A tryptophan sits on one helix of the bacterial Stage 0 sporulation protein A homolog, offering a broad aromatic ring for a binder to rest against. This protein was the target of a 65-residue helical minibinder. All structures and outcomes below were computed, and although plausible, none was checked by experiment.

Target sequence: MNILVMDDEEEICKIFINWLSAEGHKVKSVLTGREAIELVKNEYFNVAFLDIIMPGIPGNIVLEEIKKISPETKVVMITGKLMNDYLLNKLIQKGAYGCIQKPFGIEEIKETLV

Starting binder: QSRSERLDEIFESLVAAAKRGSPRRREKAEELQKRFRDAKARTGPFSEKVYNEFIKAIMAILYER

Here is the predicted structure of the unmutated complex.
């Protein structure tokens, strides 16, 4: 799959790239919401992993912008908040495909790609 | 490369990333790394579920302030 990763922590991005590329996916990462939006304008991604907590443009705004540009892209939000039905429903209402709660491991990522 | 070797590399890479952080983060990463290596020495190869628990633990350290 073509996968986008948006996280402002470089080491997290490197780990997504390392693991997902070893699984045979084509992965690109960005450190900012502006960069994420620009990439989606220029190429197609099957899945985008977006950290909600970002400097500059918040991840939930990036979610809305990506869904406007590429409705077929499955956007998975990464959140530090405890997941409850209210938060999950709110993200789905904005167009999210799903969420992963921090901290997460490989299995959580794999489950979203099935 | 075997799946367990790849998972070992992922964990050790996350530990390396955490060690580049604050002294508190480094200390926690070193303690977790020791537990990982000691456990593998006792049990041999881990299940993917056990690997996932170690990876979640080091990810939690990476996400700390």
């Amino acid at each position: 799959m073509n996968i986008l990763v948006m996280d402002d922590e470089e080491e997290i991005c490197k780990i997504f790239i390392n693991w997902l590329s070893a699984e045979g996916h084509k992965v690109k990462s960005v450190l900012t919401g502006r960069e994420a939006i620009e990439l989606v304008k220029n190429e197609y991604f099957n899945v985008a992993f977006l950290d909600i907590i970002m400097p500059g443009i918040p991840g939930n705004i990036v979610l809305e912008e990506i869904k406007k540009i590429s409705p077929e892209t499955k956007v998975v939000m990464i959140t530090g908040k405890l997941m409850n039905d209210y938060l999950l429903n709110k993200l789905i209402q904005k167009g999210a495909y799903g969420c992963i709660q921090k901290p997460f491991g490989i299995e959580e990522i794999k489950e979203t790609l099935v | 490369q075997s799946r367990s070797e790849r998972l070992d590399e992922i964990f050790e890479s996350l530990v390396a990333a955490a060690k580049r952080g604050s002294p508190r983060r480094r200390e926690k990463a070193e303690e977790l790394q020791k537990r990982f290596r000691d456990a593998k020495a006792r049990t041999g190869p881990f299940s993917e579920k056990v690997y996932n628990e170690f990876i979640k633990a080091i990810m939690a350290i990476l996400y700390e302030r």

At the start, the binder's first helix lay along the target's Glu11, Ile15, Trp19 and Glu23. Its third helix met the target's Ile12 and the stretch from Lys102 to Glu108. Every change below refers to the binder.

## Design 1

R6V+E48L was predicted to stabilize the complex relative to the start. In the first helix, Arg6 had formed a salt bridge with the target's Glu23, whereas Val6 packed against the target's Trp19 and Ala22. In the third helix, Glu48 had sat near the target's like-charged Glu107, whereas Leu48 lay against Ile106, Glu107 and Lys110. Added nonpolar contact and relief of repulsion may both have helped. This became the best design so far.

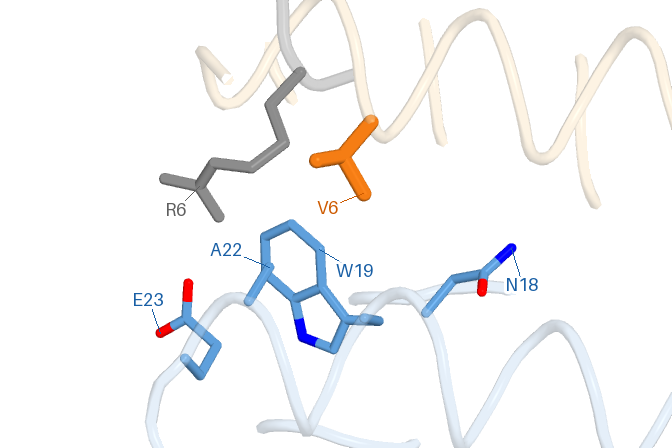
R6V beside the target's Asn18, Trp19, Ala22 and Glu23, with the old side chain gray, the new one orange and target residues blue. The close-ups each come from a single predicted structure, whose polar contacts are dashed; the text follows the consensus of the predictions, so the two can differ.

## Design 2

I55V+Y63S scored far below design 1, and the model could not place the binder with confidence. Ile55 had rested on the target's Ile106. Tyr63, near the end of the third helix, had touched the target's Ile12 and hydrogen bonded to its Glu9 and Lys102. Both replacements were smaller and probably left surface uncovered.

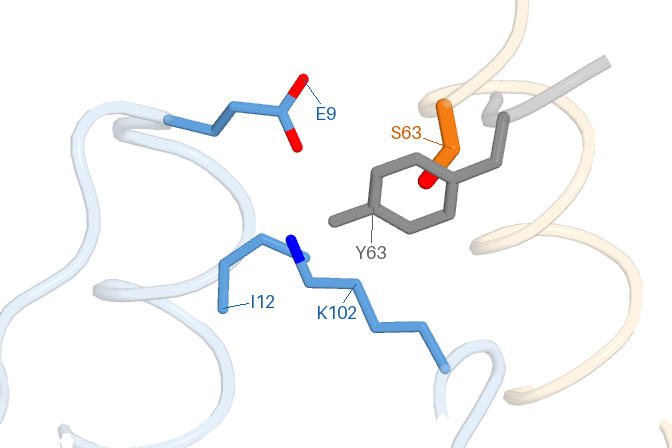
Y63S near the target's Glu9, Ile12 and Lys102.

## Design 3

A17V+M59H+Y63W was predicted to destabilize the complex greatly, leaving no reliable pose. Ala17 had lain against the target's Glu11, Met59 against its Ile12, Pro103 and Phe104, and Tyr63 against its Glu9, Ile12 and Lys102. A branched side chain and two new ring shapes may have crowded these sites.

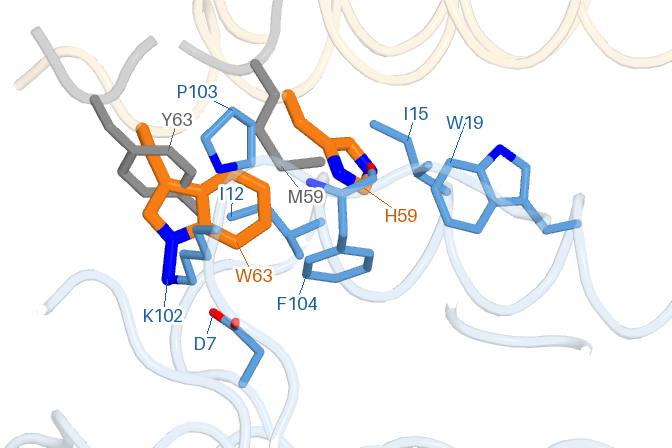
Y63W and M59H among the target's Ile12, Ile15, Lys102, Pro103 and Phe104.

## Design 4

With V6P+A17H+L48F, the binder scored far below design 1 and its position became uncertain. Proline lacks the backbone NH used in helical hydrogen bonds, so it may have distorted the first helix beside the target's Trp19. His17 and Phe48 also brought rings to where alanine had met the target's Glu11 and leucine its Ile106.

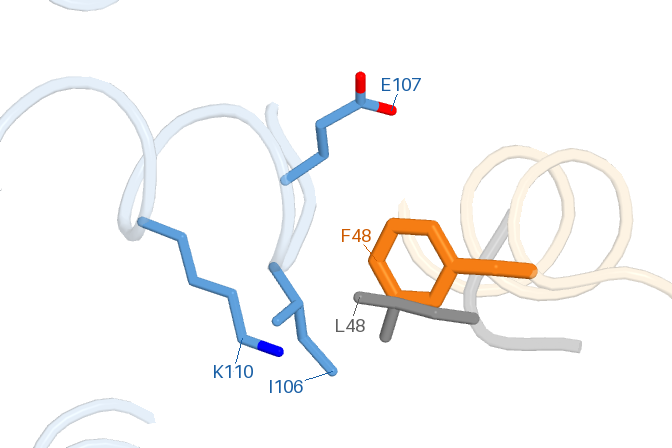
L48F beside the target's Ile106, Glu107 and Lys110.

## Design 5

A large predicted destabilization followed L7M+A17T+I55T, with no dependable pose to inspect. Leu7 had bridged the target's Trp19 and Ile106, and Ile55 had also touched Ile106. Flexible methionine and smaller, polar threonine may have covered this hydrophobic patch less well, while Thr17 added bulk next to the target's Glu11.

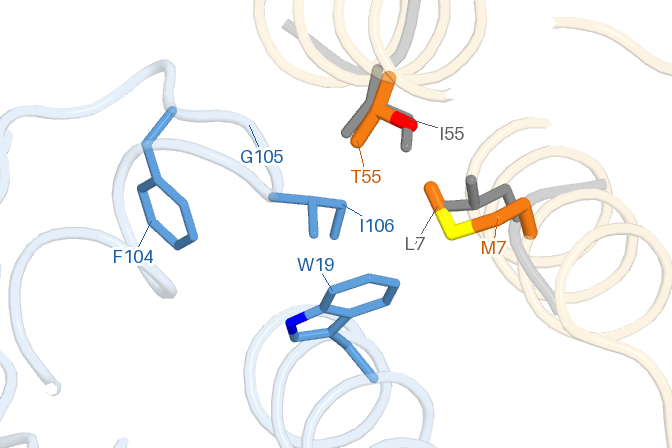
I55T and L7M near the target's Trp19, Phe104, Gly105 and Ile106.

## Design 6

I10V+L48I scored below design 1, a plain drop rather than a large one, though the pose was again uncertain. Valine removed one carbon from Ile10, which had touched the target's Asn18 and Trp19. Isoleucine moved the branch point of Leu48, beside the target's Ile106. Both changes kept hydrophobic character, suggesting that reach or shape mattered too.

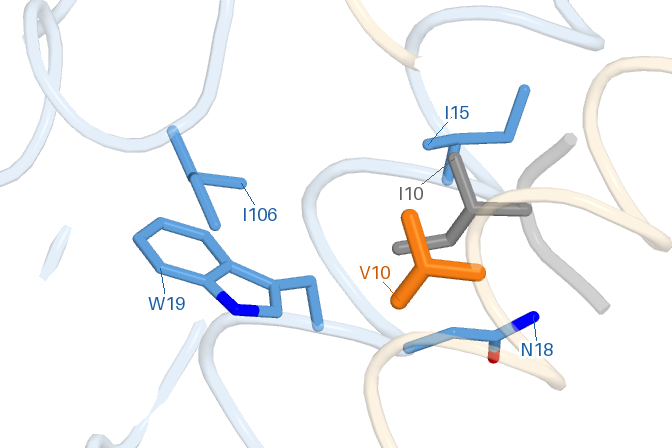
I10V beside the target's Ile15, Asn18, Trp19 and Ile106.

## Design 7

R3L+N52R was predicted to destabilize the complex severely, and no trustworthy pose emerged. Arg3 had leaned on the target's Trp19 and paired with its Glu23, a salt bridge leucine could not make. Asn52 had hydrogen bonded to the backbone of the target's Ile106 and Glu107. Arginine was probably ill suited to that close approach, despite the acidic residues nearby.

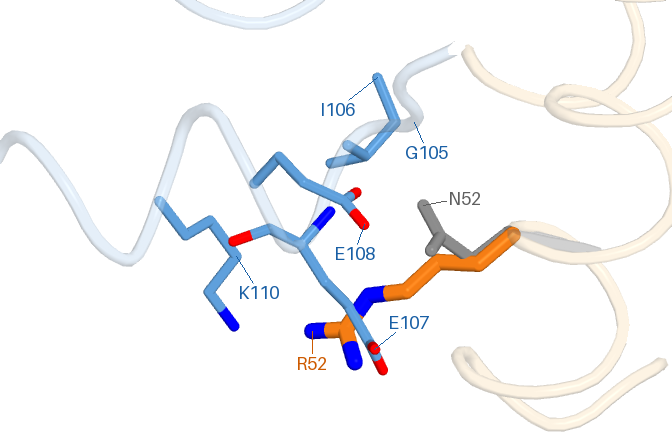
N52R laid onto the earlier design's pose, near the target's Gly105, Ile106, Glu107 and Glu108.

## Design 8

The pair I10Y+M59S scored far below design 1 and could not be positioned reliably. Tyrosine may have been too large for the place Ile10 had held against the target's Asn18 and Trp19. Serine was probably too short to span the target's Ile12, Pro103 and Phe104 as Met59 had.

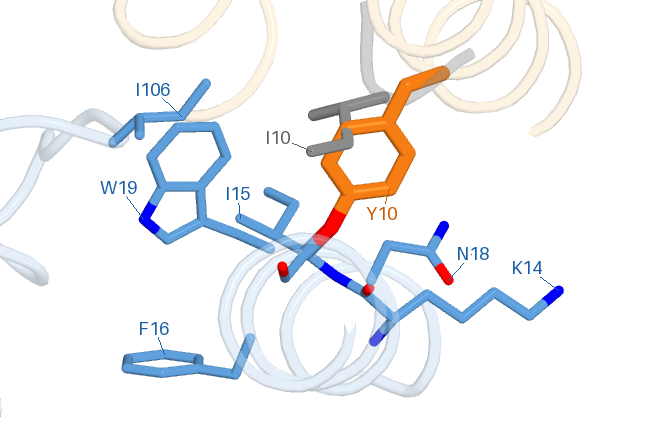
I10Y among the target's Ile15, Asn18, Trp19 and Ile106.

## Design 9

L14F+Y63M scored about level with design 1. Phe14 kept leucine's contact with the target's Ile15 and added one with Glu11. Met63 gave up tyrosine's hydrogen bonds and its contacts with the target's Glu9 and Ile12, lying instead against Lys102 and Pro103. Gains and losses may have cancelled, but those hydrogen bonds appeared dispensable. Neither change was kept.

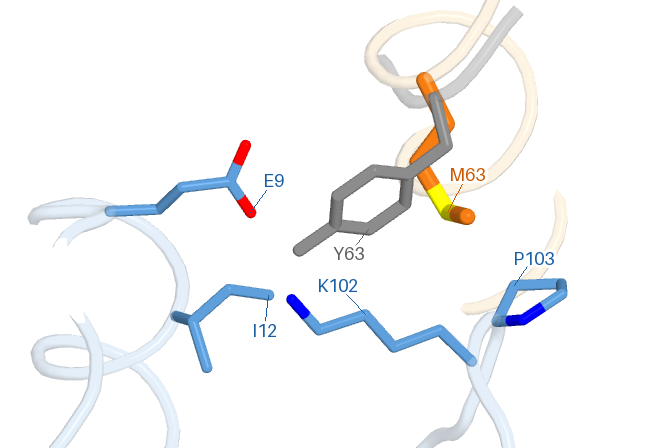
Y63M near the target's Glu9, Ile12, Lys102 and Pro103.

## Design 10

At the same positions, L14K+Y63I was predicted to destabilize the complex greatly, leaving the binder's placement unresolved. Lys14 put a charge where leucine had covered the target's hydrophobic Ile15. Ile63, branched close to the backbone, may have lacked the reach of tyrosine or methionine toward the target's Lys102.

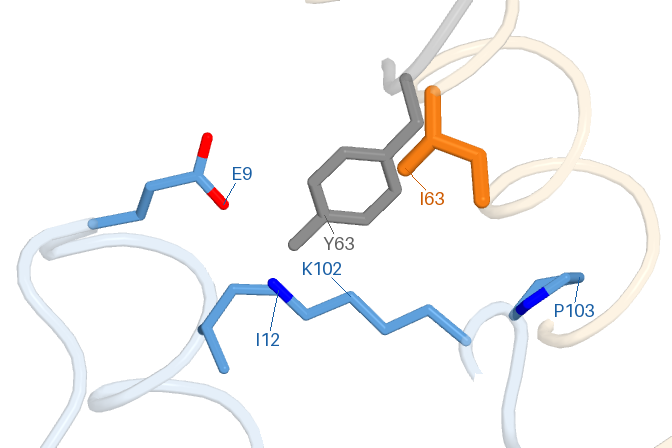
Y63I beside the target's Glu9, Ile12, Lys102 and Pro103.

## Design 11

M59Q+Y63F scored far above design 1. Met59 had packed against the target's Ile12, Pro103 and Phe104. Gln59 touched its Ile15 and Pro103 and hydrogen bonded to the backbone of Phe104. Phe63 lost tyrosine's hydrogen bonds and the contact with the target's Lys102, but stayed against Glu9 and Ile12.

Glutamine, similar in length to methionine, could plausibly fill the space while satisfying an exposed backbone group, and phenylalanine kept the ring without a hydroxyl to accommodate. Their separate contributions were unknown. Both were carried forward in the best design so far.

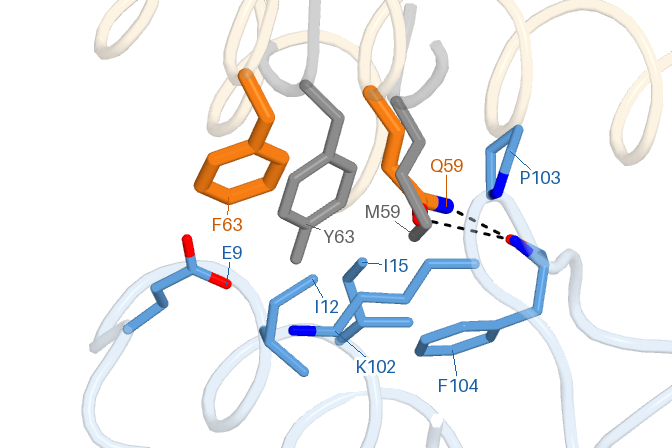
M59Q and Y63F among the target's Glu9, Ile12, Ile15, Pro103 and Phe104.

## Design 12

K49S+N52D+K56M, all in the third helix, was predicted to stabilize the complex further. Lys49 had only grazed the target's Glu107, and Ser49 made no lasting contact. Asp52 lost asparagine's hydrogen bond to the target's Glu108 but kept those to the backbone of Ile106 and Glu107. Met56 lay along the target's Pro103, Phe104 and Gly105 as lysine had, without the salt bridge to Glu108.

The target's Ile106 and Glu107 begin a helix, where free backbone NH groups favor a negative partner, so aspartate may have been a better cap. With all three changes, this became the best design so far.

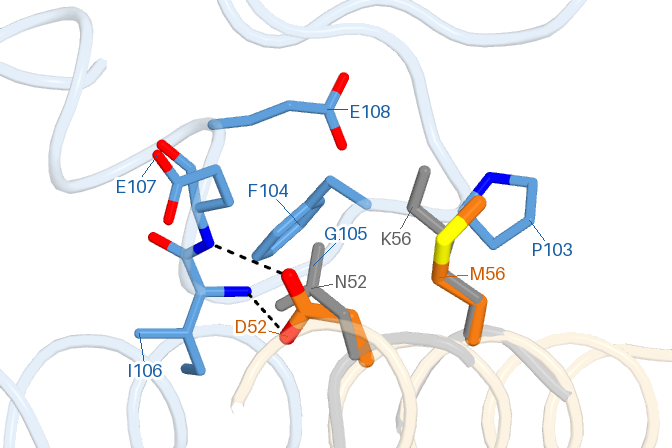
N52D and K56M along the target's Pro103 to Glu108.

## Design 13

R20K+L48Q+Q59E scored far below design 12, with no credible pose. Lys20 kept the charge that had paired with the target's Glu11, but Gln48 put a polar group against its Ile106. Glu59 kept glutamine's shape while losing the ability to donate a hydrogen bond, which may have cost the link to the target's Phe104 backbone.

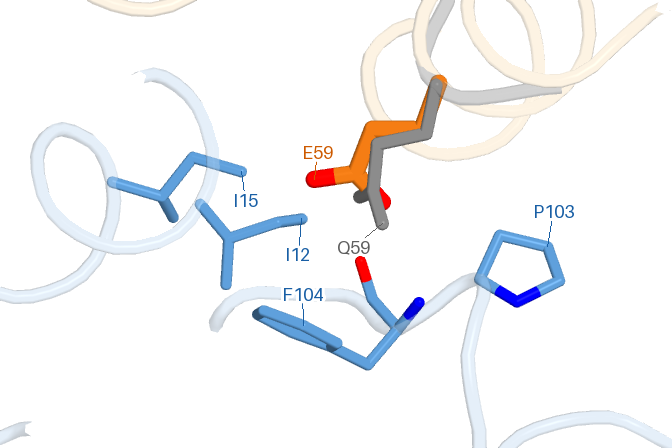
Q59E laid onto the earlier design's pose, near the target's Ile12, Ile15, Pro103 and Phe104.

## Design 14

For S13P+L14K+Q59A, the prediction was a large destabilization and an unsettled pose. Ser13 had only brushed the target's Glu11 and Lys14, but proline there could kink the first helix. Lysine again replaced the leucine on the target's Ile15, and Ala59 had no side-chain group to bond with the target's Phe104.

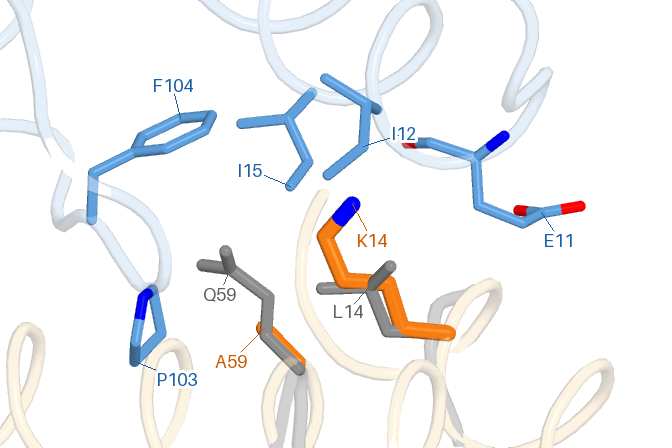
Q59A and L14K laid onto the earlier design's pose, near the target's Glu11, Ile15, Pro103 and Phe104.

## Design 15

R3Y+M56F+Q59L scored far below design 12, and the model found no convincing arrangement. Tyr3 removed the charge facing the target's Glu23. Phe56 put a rigid ring where a flexible chain had followed the target's Pro103 to Gly105. Leu59 could not hydrogen bond, though methionine had been tolerated there, so its branched shape may also have mattered.

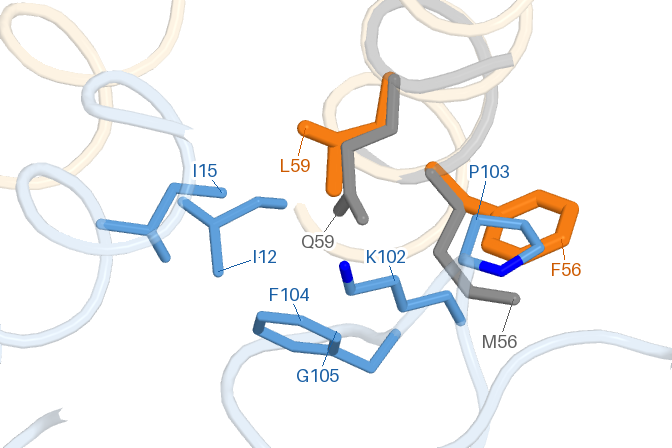
Q59L and M56F laid onto the earlier design's pose, near the target's Ile15, Pro103, Phe104 and Gly105.

## Design 16

R3H+F63V was predicted to destabilize the complex sharply, leaving the pose in doubt. Histidine, shorter than arginine and mostly neutral, was unlikely to preserve the salt bridge with the target's Glu23. Valine offered much less surface than Phe63 had laid against the target's Glu9 and Ile12.

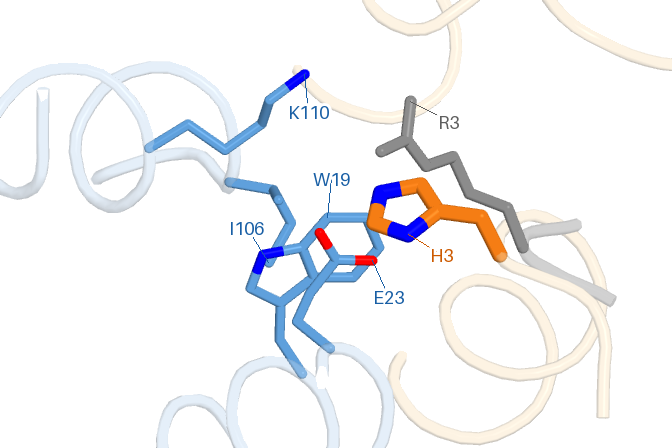
R3H laid onto the earlier design's pose, near the target's Trp19, Glu23, Ile106 and Lys110.

## Design 17

Far below design 12 was where R3H+L14E+Q59F scored, also without a reliable pose. Besides losing Arg3, the binder gained an acid at position 14, where leucine had touched the target's Ile15 and the already negative Glu11. Phe59 replaced the amide bonded to the target's Phe104 backbone with a bulky ring. Any of these could have contributed.

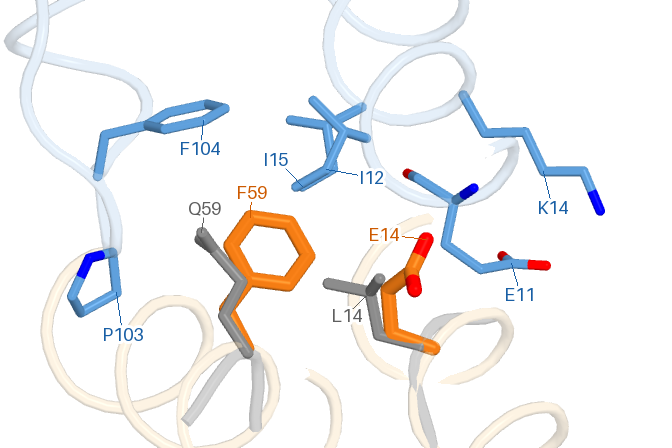
Q59F and L14E laid onto the earlier design's pose, near the target's Glu11, Ile15, Pro103 and Phe104.

## Design 18

L7F+A17R was predicted to destabilize the complex by a wide margin, and the binder could not be placed securely. Phenylalanine may have overfilled leucine's space between the target's Trp19 and Ile106. Arg17 complemented the charge of the target's Glu11, but may have lacked room where alanine had fitted.

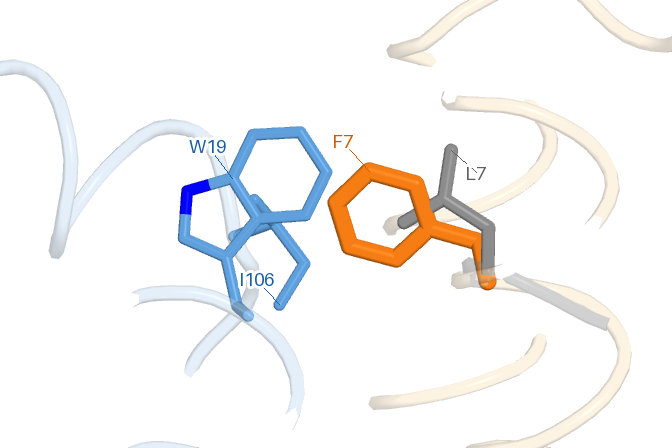
L7F laid onto the earlier design's pose, beside the target's Trp19 and Ile106.

## Design 19

E5Q+A41R+M56K left the predicted stability essentially unchanged. Positions 5 and 41, in the first and second helices, made no persistent target contact before or after. Lys56 followed the target's Pro103 to Gly105 like methionine and restored the salt bridge to Glu108, while the binder's Asp52 now sat near that same negative charge. The tie suggested that methionine had not been the main source of design 12's gain. These changes were not kept.

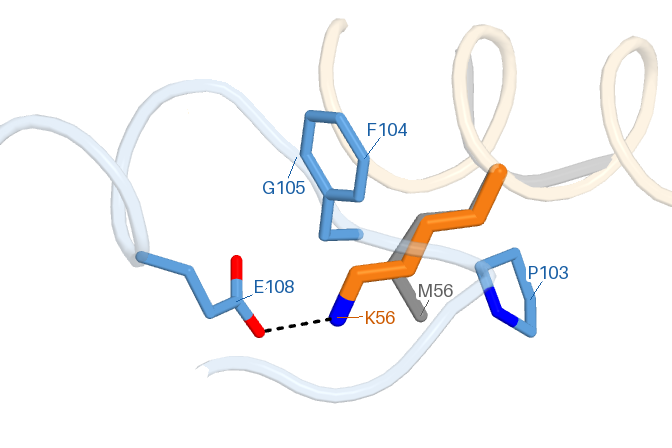
M56K beside the target's Pro103, Phe104, Gly105 and Glu108.

## The overall best design

Design 12 was the best overall, carrying R6V+E48L+K49S+N52D+K56M+M59Q+Y63F. It scored far above the start, and its interface was predicted with confidence.

Final binder: QSRSEVLDEIFESLVAAAKRGSPRRREKAEELQKRFRDAKARTGPFSLSVYDEFIMAIQAILFER

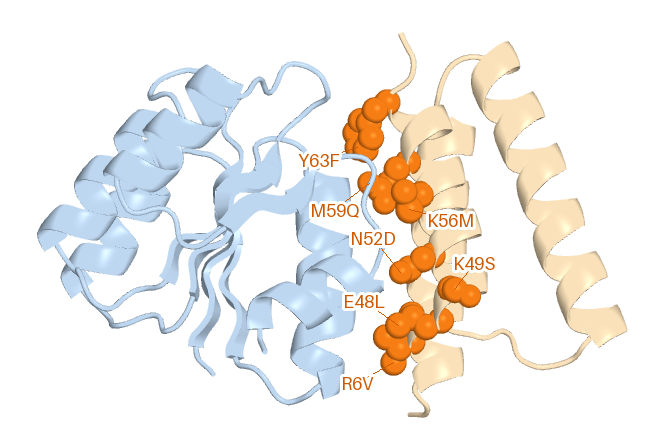
The whole final complex, with the target pale blue, the binder pale orange and side chains that differ from the start as orange spheres.

## What this target wants

Because changes always came in groups, these preferences remain inferences. The predictions favored aliphatic cover over the target's Ile15, Trp19 and Ile106, supplied by the binder's Val6, Leu7, Ile10, Leu14, Leu48 and Ile55, with phenylalanine also tolerated at 14. Along the first helix, they favored a small Ala17 against the target's Glu11, and Arg3 and Arg20 pairing with its Glu23 and Glu11.

In the third helix, they favored polar groups aimed at the target's backbone: Asp52 at Ile106 and Glu107, and Gln59 at Phe104. Binder position 56 suited a long, flexible methionine or lysine, and position 63 a phenylalanine over the target's Glu9 and Ile12.

The predictions disfavored designs with proline in the binder's first helix, a charge at 14, anything larger than alanine at 17, or no arginine at 3. The same held for rings at 7, 10, 48, 56 or 59, and for shorter side chains at 10, 55, 59 or 63.